# Fitting a minibinder to a PM-1 protein from Synechococcales

The surface this binder covered was mostly helical, a stretch of aliphatic side chains interspersed with lysine, arginine and glutamate, with a phenylalanine presented by a nearby loop. It belonged to a Synechococcales protein of the PM-1 family, and the sequence used may be just one domain of it.

Target sequence: MSQTKKEQIISHIRYLRQELREIHLGIKEDDLFPDPGELRGLMAQLEALLELIEGNTKIQSNSKVA

Starting binder, 79 residues: KELDDLLDEIDEDFEELIKIIKKAVHENSGGDDPHYDRIIRMVRKALRRIFKPLWELFEEAEARRDEERRRRRRRRRER

In the starting model, the binder's first helix ran past the target's Lys6, Ile10, Ile13, Arg14, Arg17, Leu20 and His24. Its second helix lay against target residues from Phe33 to Glu54, including Pro36, Met43 and Leu50. A script chose the replacements, and each mutant was built on the running best and compared with it. Every structure and every effect on binding described here was computed, and none was measured.

## I10E/R44V

I10E/R44V was expected to lower affinity for the target. The binder's Ile10, in the first helix, had rested on target Leu20. Its Arg44, in the second, had lain against target Leu50 and formed a salt bridge with Glu54.

The mutant could not be placed on the target with confidence, so its new contacts were unknown. Glutamate is a poor partner for leucine, and valine cannot make a salt bridge, so either replacement could have been responsible. The starting design remained the running best.

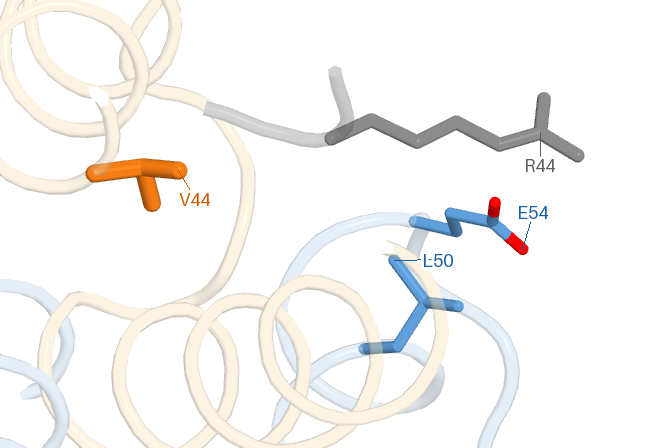
R44V near target Leu50 and Glu54, with the mutant overlaid on the earlier pose, the old side chain in gray, the new one in orange and target residues in blue. The close-ups each come from a single predicted structure, whose polar contacts are dashed; the description keeps to bonds found in a majority of the models.

## L54Y

Predicted binding after L54Y deteriorated sharply. Leu54, in the binder's second helix, had sat against target Met43, a good match of two nonpolar side chains. With tyrosine there, no reliable bound arrangement emerged. A rigid ring tipped with a hydroxyl may have been too large or too polar for the space, and leucine stayed.

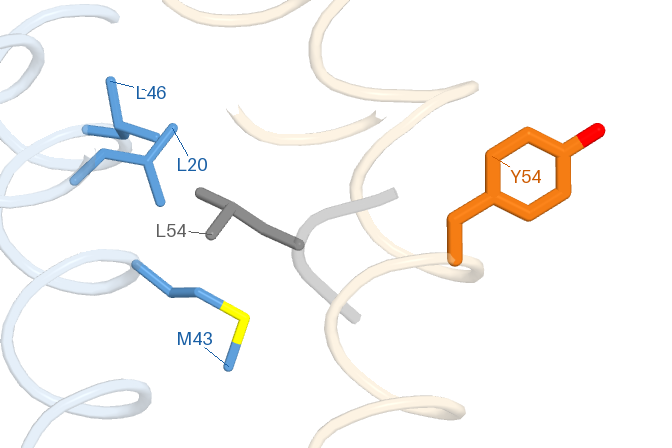
L54Y overlaid on the earlier pose, with target Leu20, Met43 and Leu46.

## I10V

With I10V, modelled binding was essentially unaffected. Valine touched target Leu20 just as isoleucine had, and the binder's Leu54 now reached Leu20 as well. This first-helix position apparently could spare a carbon while it stayed hydrophobic. The mutant offered no advantage and was not carried forward.

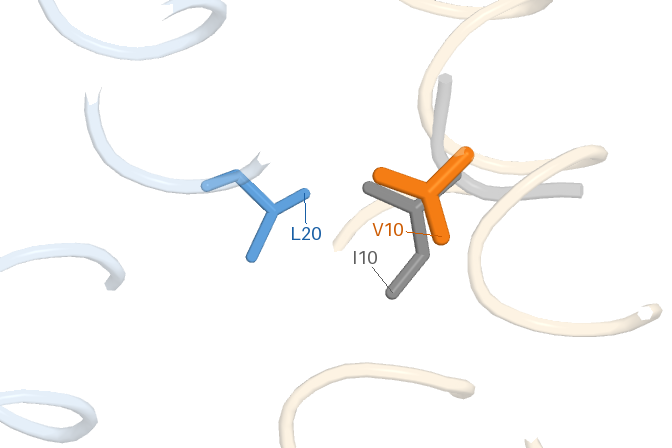
I10V beside target Leu20.

## K22E

K22E was a probable improvement, and a large one, in the predictions. Lys22 in the binder's first helix had held its positive charge close to target Arg14. Glutamate formed a salt bridge with that arginine and also lay against target Ile10. Turning a repulsion into an attraction was the likeliest source of the gain.

Elsewhere, binder Tyr36 gained a hydrogen bond to the backbone of target Met1, and binder Arg48 met target Leu50. Less favorably, binder Ile10 eased off target Leu20, and binder Arg65 came near the like-charged target Arg40. This mutant became the running best.

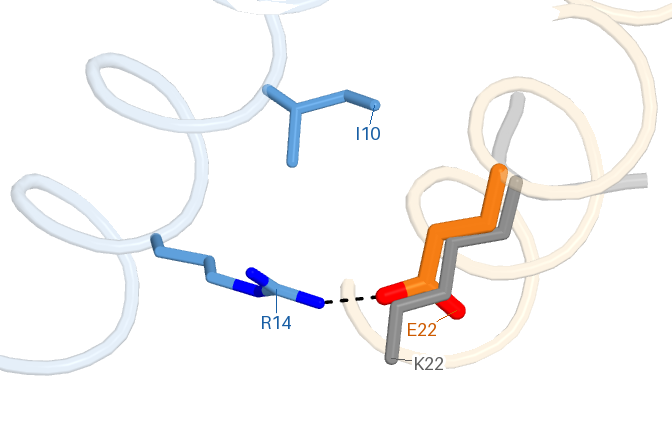
K22E with target Ile10 and Arg14.

## L54Y alongside Glu22

Scoring L54Y on the new running best suggested much poorer binding. Once again the binder's leucine against target Met43 gave way to a mutant with no dependable pose. The same result in both backgrounds strengthened the inference that tyrosine fitted this site badly, even with a better charge pairing on the other helix. Leu54 was retained.

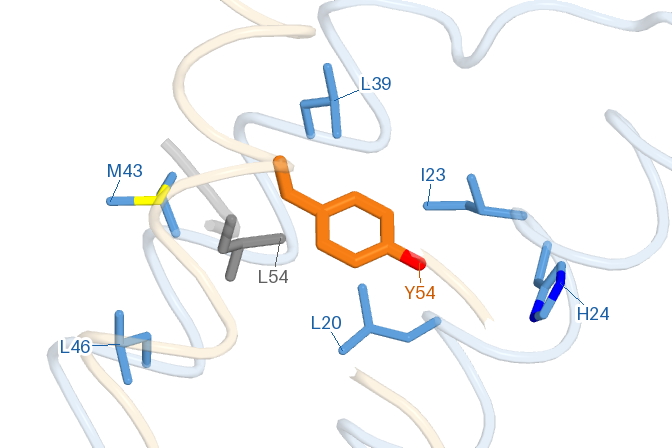
L54Y amid target Leu20, Ile23, His24, Leu39, Met43 and Leu46.

## F51R

F51R was expected to weaken affinity. Phe51, in the binder's second helix, had covered target Met43, Leu46 and Glu47. Arginine made a salt bridge with Glu47 but gave up that packing. The hydrogen bond from binder Tyr36 to target Met1 also disappeared, as did the close approach of binder Arg65 to target Arg40.

An ion pair seemed a poor exchange for an aromatic ring on hydrophobic surface, and the replacement was dropped.

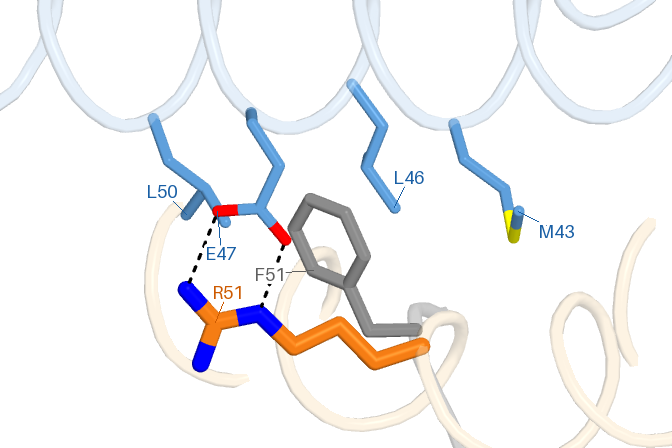
F51R with target Met43, Leu46, Glu47 and Leu50.

## D11Q/F58I

After D11Q/F58I, computed binding declined. Asp11 in the binder's first helix had formed salt bridges with target Arg17 and Arg21, whereas neutral glutamine merely leaned on Leu20 and Arg21. In the second helix, Phe58 had touched target Pro36, Leu39 and Met43. Isoleucine kept Leu39 and Met43 and reached Arg40, but lost Pro36.

New contacts elsewhere, including a salt bridge from binder Glu62 to target Arg40, did not make up the difference. The missing charge, the missing ring or both could have mattered, and neither replacement was kept.

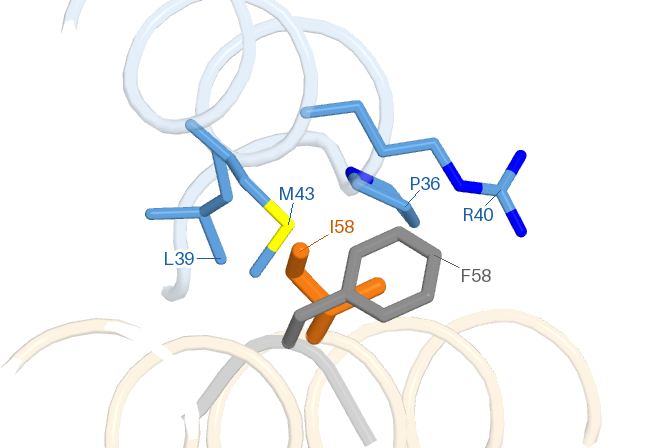
F58I with target Pro36, Leu39, Arg40 and Met43.

## I18L

As for I18L, predicted binding held steady. Leucine at this first-helix position lay against target Ile13 and Arg14, as isoleucine had. Binder Tyr36 lost its packing against target Met1, and binder Arg65 moved away from target Arg40, with no evident net effect. The site seemed to accept either branching pattern, and the running best kept Ile18.

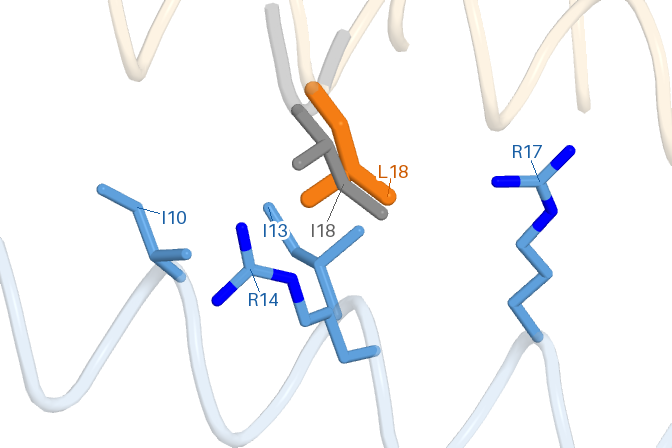
I18L with target Ile10, Ile13, Arg14 and Arg17.

## L7W

L7W was a probable impairment, according to the calculations. Leu7, early in the binder's first helix, had touched target His24. Tryptophan spread across Leu20, Ile23 and His24, and binder Leu54 also gained contact with target Leu20.

However, binder Glu15 lost its packing on target Arg17, and binder Leu57 came away from target Phe33 and Leu39. The bulky ring may have bought local contact by disturbing how both helices were seated. Leu7 stayed.

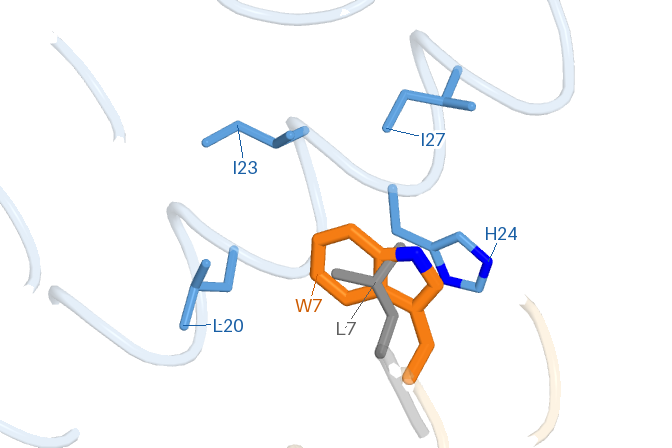
L7W with target Leu20, Ile23, His24 and Ile27.

## F58Y

The prediction for F58Y suggested roughly unchanged binding. Tyrosine preserved the binder phenylalanine's contacts with target Pro36, Leu39 and Met43 and added Arg40, while binder Arg48 lost touch with target Leu50. Unlike position 54, this site already held a ring and seemed to have room for a hydroxyl. The running best continued with Phe58.

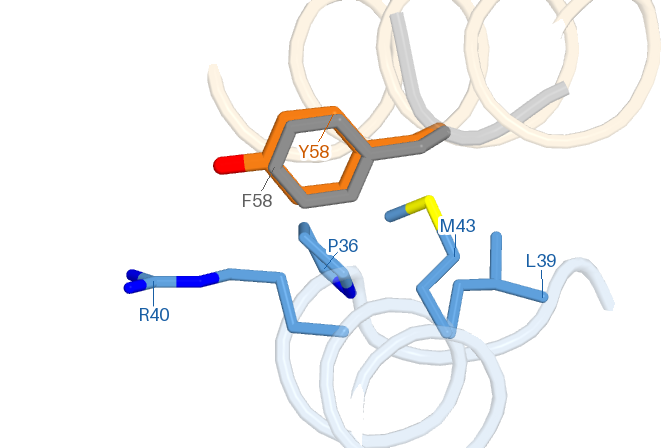
F58Y with target Pro36, Leu39, Arg40 and Met43.

## A24L/G31P

A24L/G31P was expected to raise affinity. Ala24, near the end of the binder's first helix, had only grazed target Lys6, and leucine packed against it. Lysine has a long hydrocarbon stem that can suit a nonpolar neighbor. Binder Arg65 also moved away from target Arg40.

Position 31, in the binder's loop, made no lasting target contact as either glycine or proline, though proline might have stiffened the loop. Neither replacement was tested alone, so the credit belonged to the pair, and both entered the running best.

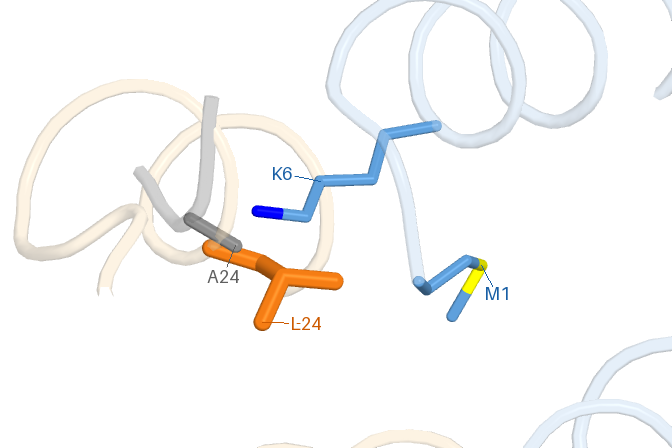
A24L with target Met1 and Lys6.

## F58R

Modelled binding after F58R fell steeply. The binder's ring against target Pro36, Leu39 and Met43 was gone, and the mutant had no trustworthy placement. Since tyrosine had been tolerated here, the likely trouble was putting a flexible, positively charged side chain on a nonpolar patch, close to target Arg40. Phe58 was kept.

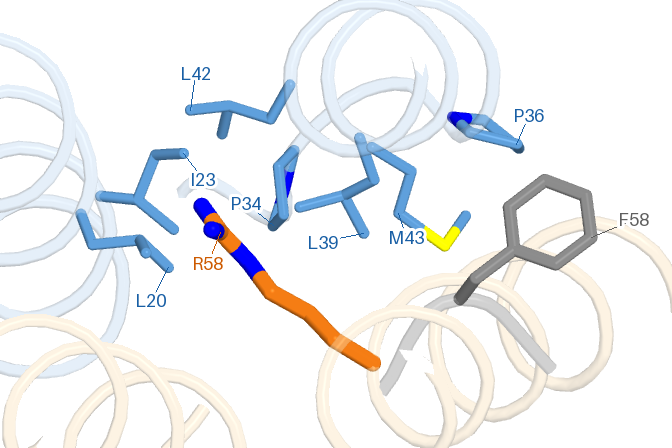
F58R overlaid on the earlier pose, with target Leu20, Ile23, Pro34, Pro36, Leu39, Leu42 and Met43.

## D8N

In the case of D8N, computed binding was about the same. Aspartate and asparagine at this spot in the binder's first helix both just brushed target His24. A charge so weakly engaged with the target apparently contributed little, and the running best was left as it was.

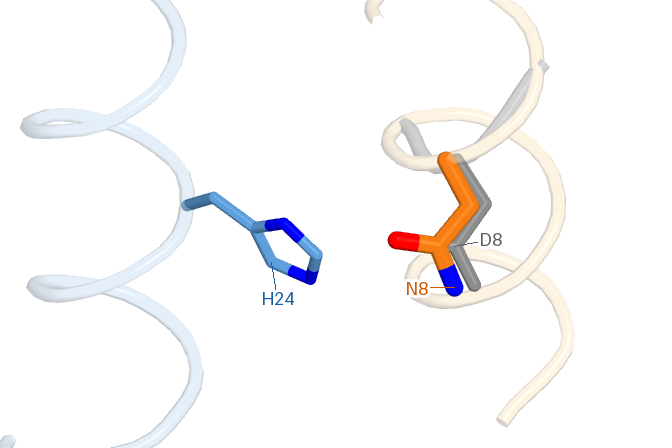
D8N near target His24.

## R64I

R64I came out of the predictions as a probable wash. Arg64, far along the binder's second helix, had rested on target Phe33, and isoleucine did likewise. The contact seemed not to depend on the positive charge. The replacement was not adopted.

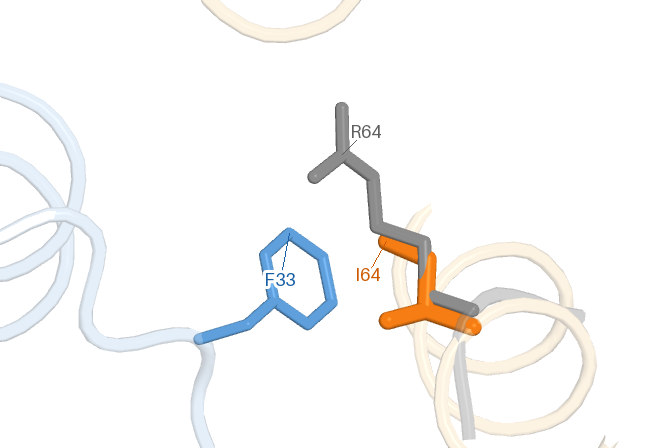
R64I beside target Phe33.

## I10R

Scoring I10R pointed to far poorer binding. The binder's Ile10 had been only in light contact with target Leu20. Arginine packed against that leucine, as did binder Leu7, but binder Glu22 lost its packing on target Ile10 and binder Leu47 lost target Leu46.

These shifts did not fully explain so large a drop. A charge beside Leu20 may have been costly, which would fit both the tolerance of valine and the decline of the double mutant carrying glutamate here. Isoleucine remained.

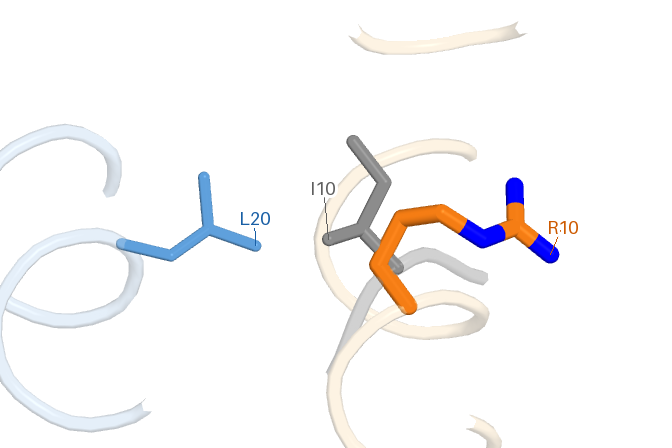
I10R beside target Leu20.

## S29Y

S29Y was expected to strengthen affinity. Ser29, in the binder's loop, had scarcely reached target Lys6. Tyr29 made a backbone hydrogen bond with it, and neighboring binder Asn28 settled against target Gln3, although binder Phe14 lost contact with target Leu20.

Because the new bond involved backbone, tyrosine may have helped by altering how the loop sat. The mutant became the running best.

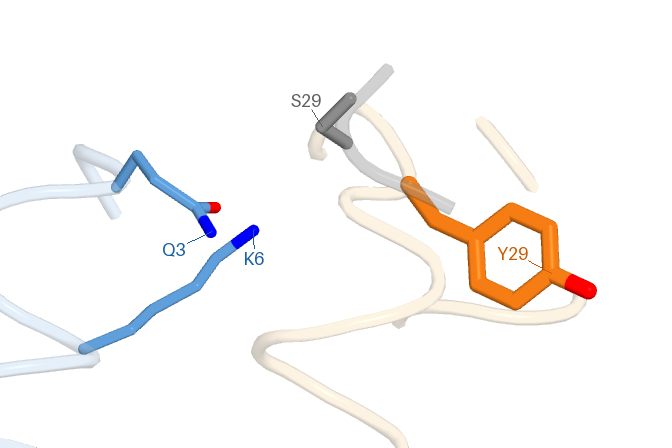
S29Y with target Gln3 and Lys6.

## L24E

Predicted binding after L24E worsened. Glutamate kept the packing that binder Leu24 had made with target Lys6 and added a salt bridge, while binder Leu47 lost contact with target Leu49.

The local contacts looked favorable and did not explain the result. An exposed salt bridge may have been worth less than leucine's hydrophobic bulk. Leu24 was retained.

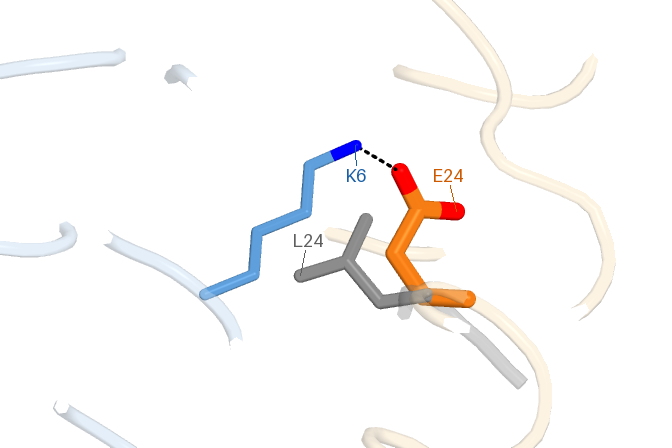
L24E beside target Lys6.

## What this target wants from a binder

The best design overall carried K22E/A24L/S29Y/G31P. Its interface was modelled with confidence, and its predicted binding was far better than that of the starting design.

Final binder: KELDDLLDEIDEDFEELIKIIEKLVHENYGPDDPHYDRIIRMVRKALRRIFKPLWELFEEAEARRDEERRRRRRRRRER

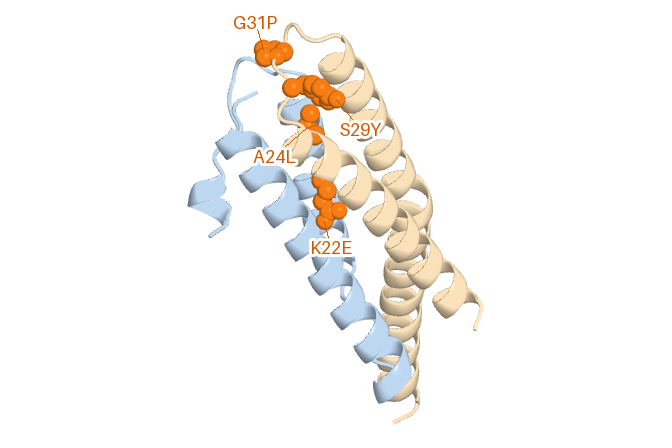
The final complex, with the target in pale blue, the binder in pale orange and the side chains that differ from the start as orange spheres.

Along the binder's first helix, the predictions favored acids facing the target's arginines. The clearest case was Glu22 opposite target Arg14. Binder Asp11 and Glu15 also paired with target Arg17, though neither was tested alone. Between those charges, moderately sized nonpolar residues suited the binder: leucine at 7, isoleucine or valine at 10, and isoleucine or leucine at 18. Binder Phe14 sat on target Ile13, Leu16 and Leu46 but was never varied.

On the second helix, the predictions favored hydrophobic cover for the target surface around Pro36, Leu39, Met43 and Leu46, with phenylalanine at binder position 51, leucine at 54 and an aromatic ring at 58. Near target Lys6, they favored binder Leu24 together with Pro31, and Tyr29 in the loop. Binder positions 8 and 64 each tolerated the loss of their charge.

The predictions argued against lysine at binder position 22, arginine at 10, 51 or 58, and large rings in place of Leu7 or Leu54. They also cautioned against adding salt bridges wherever possible. The one that replaced a repulsion improved predicted binding, while those that replaced the binder's hydrophobic Phe51 or Leu24 weakened it.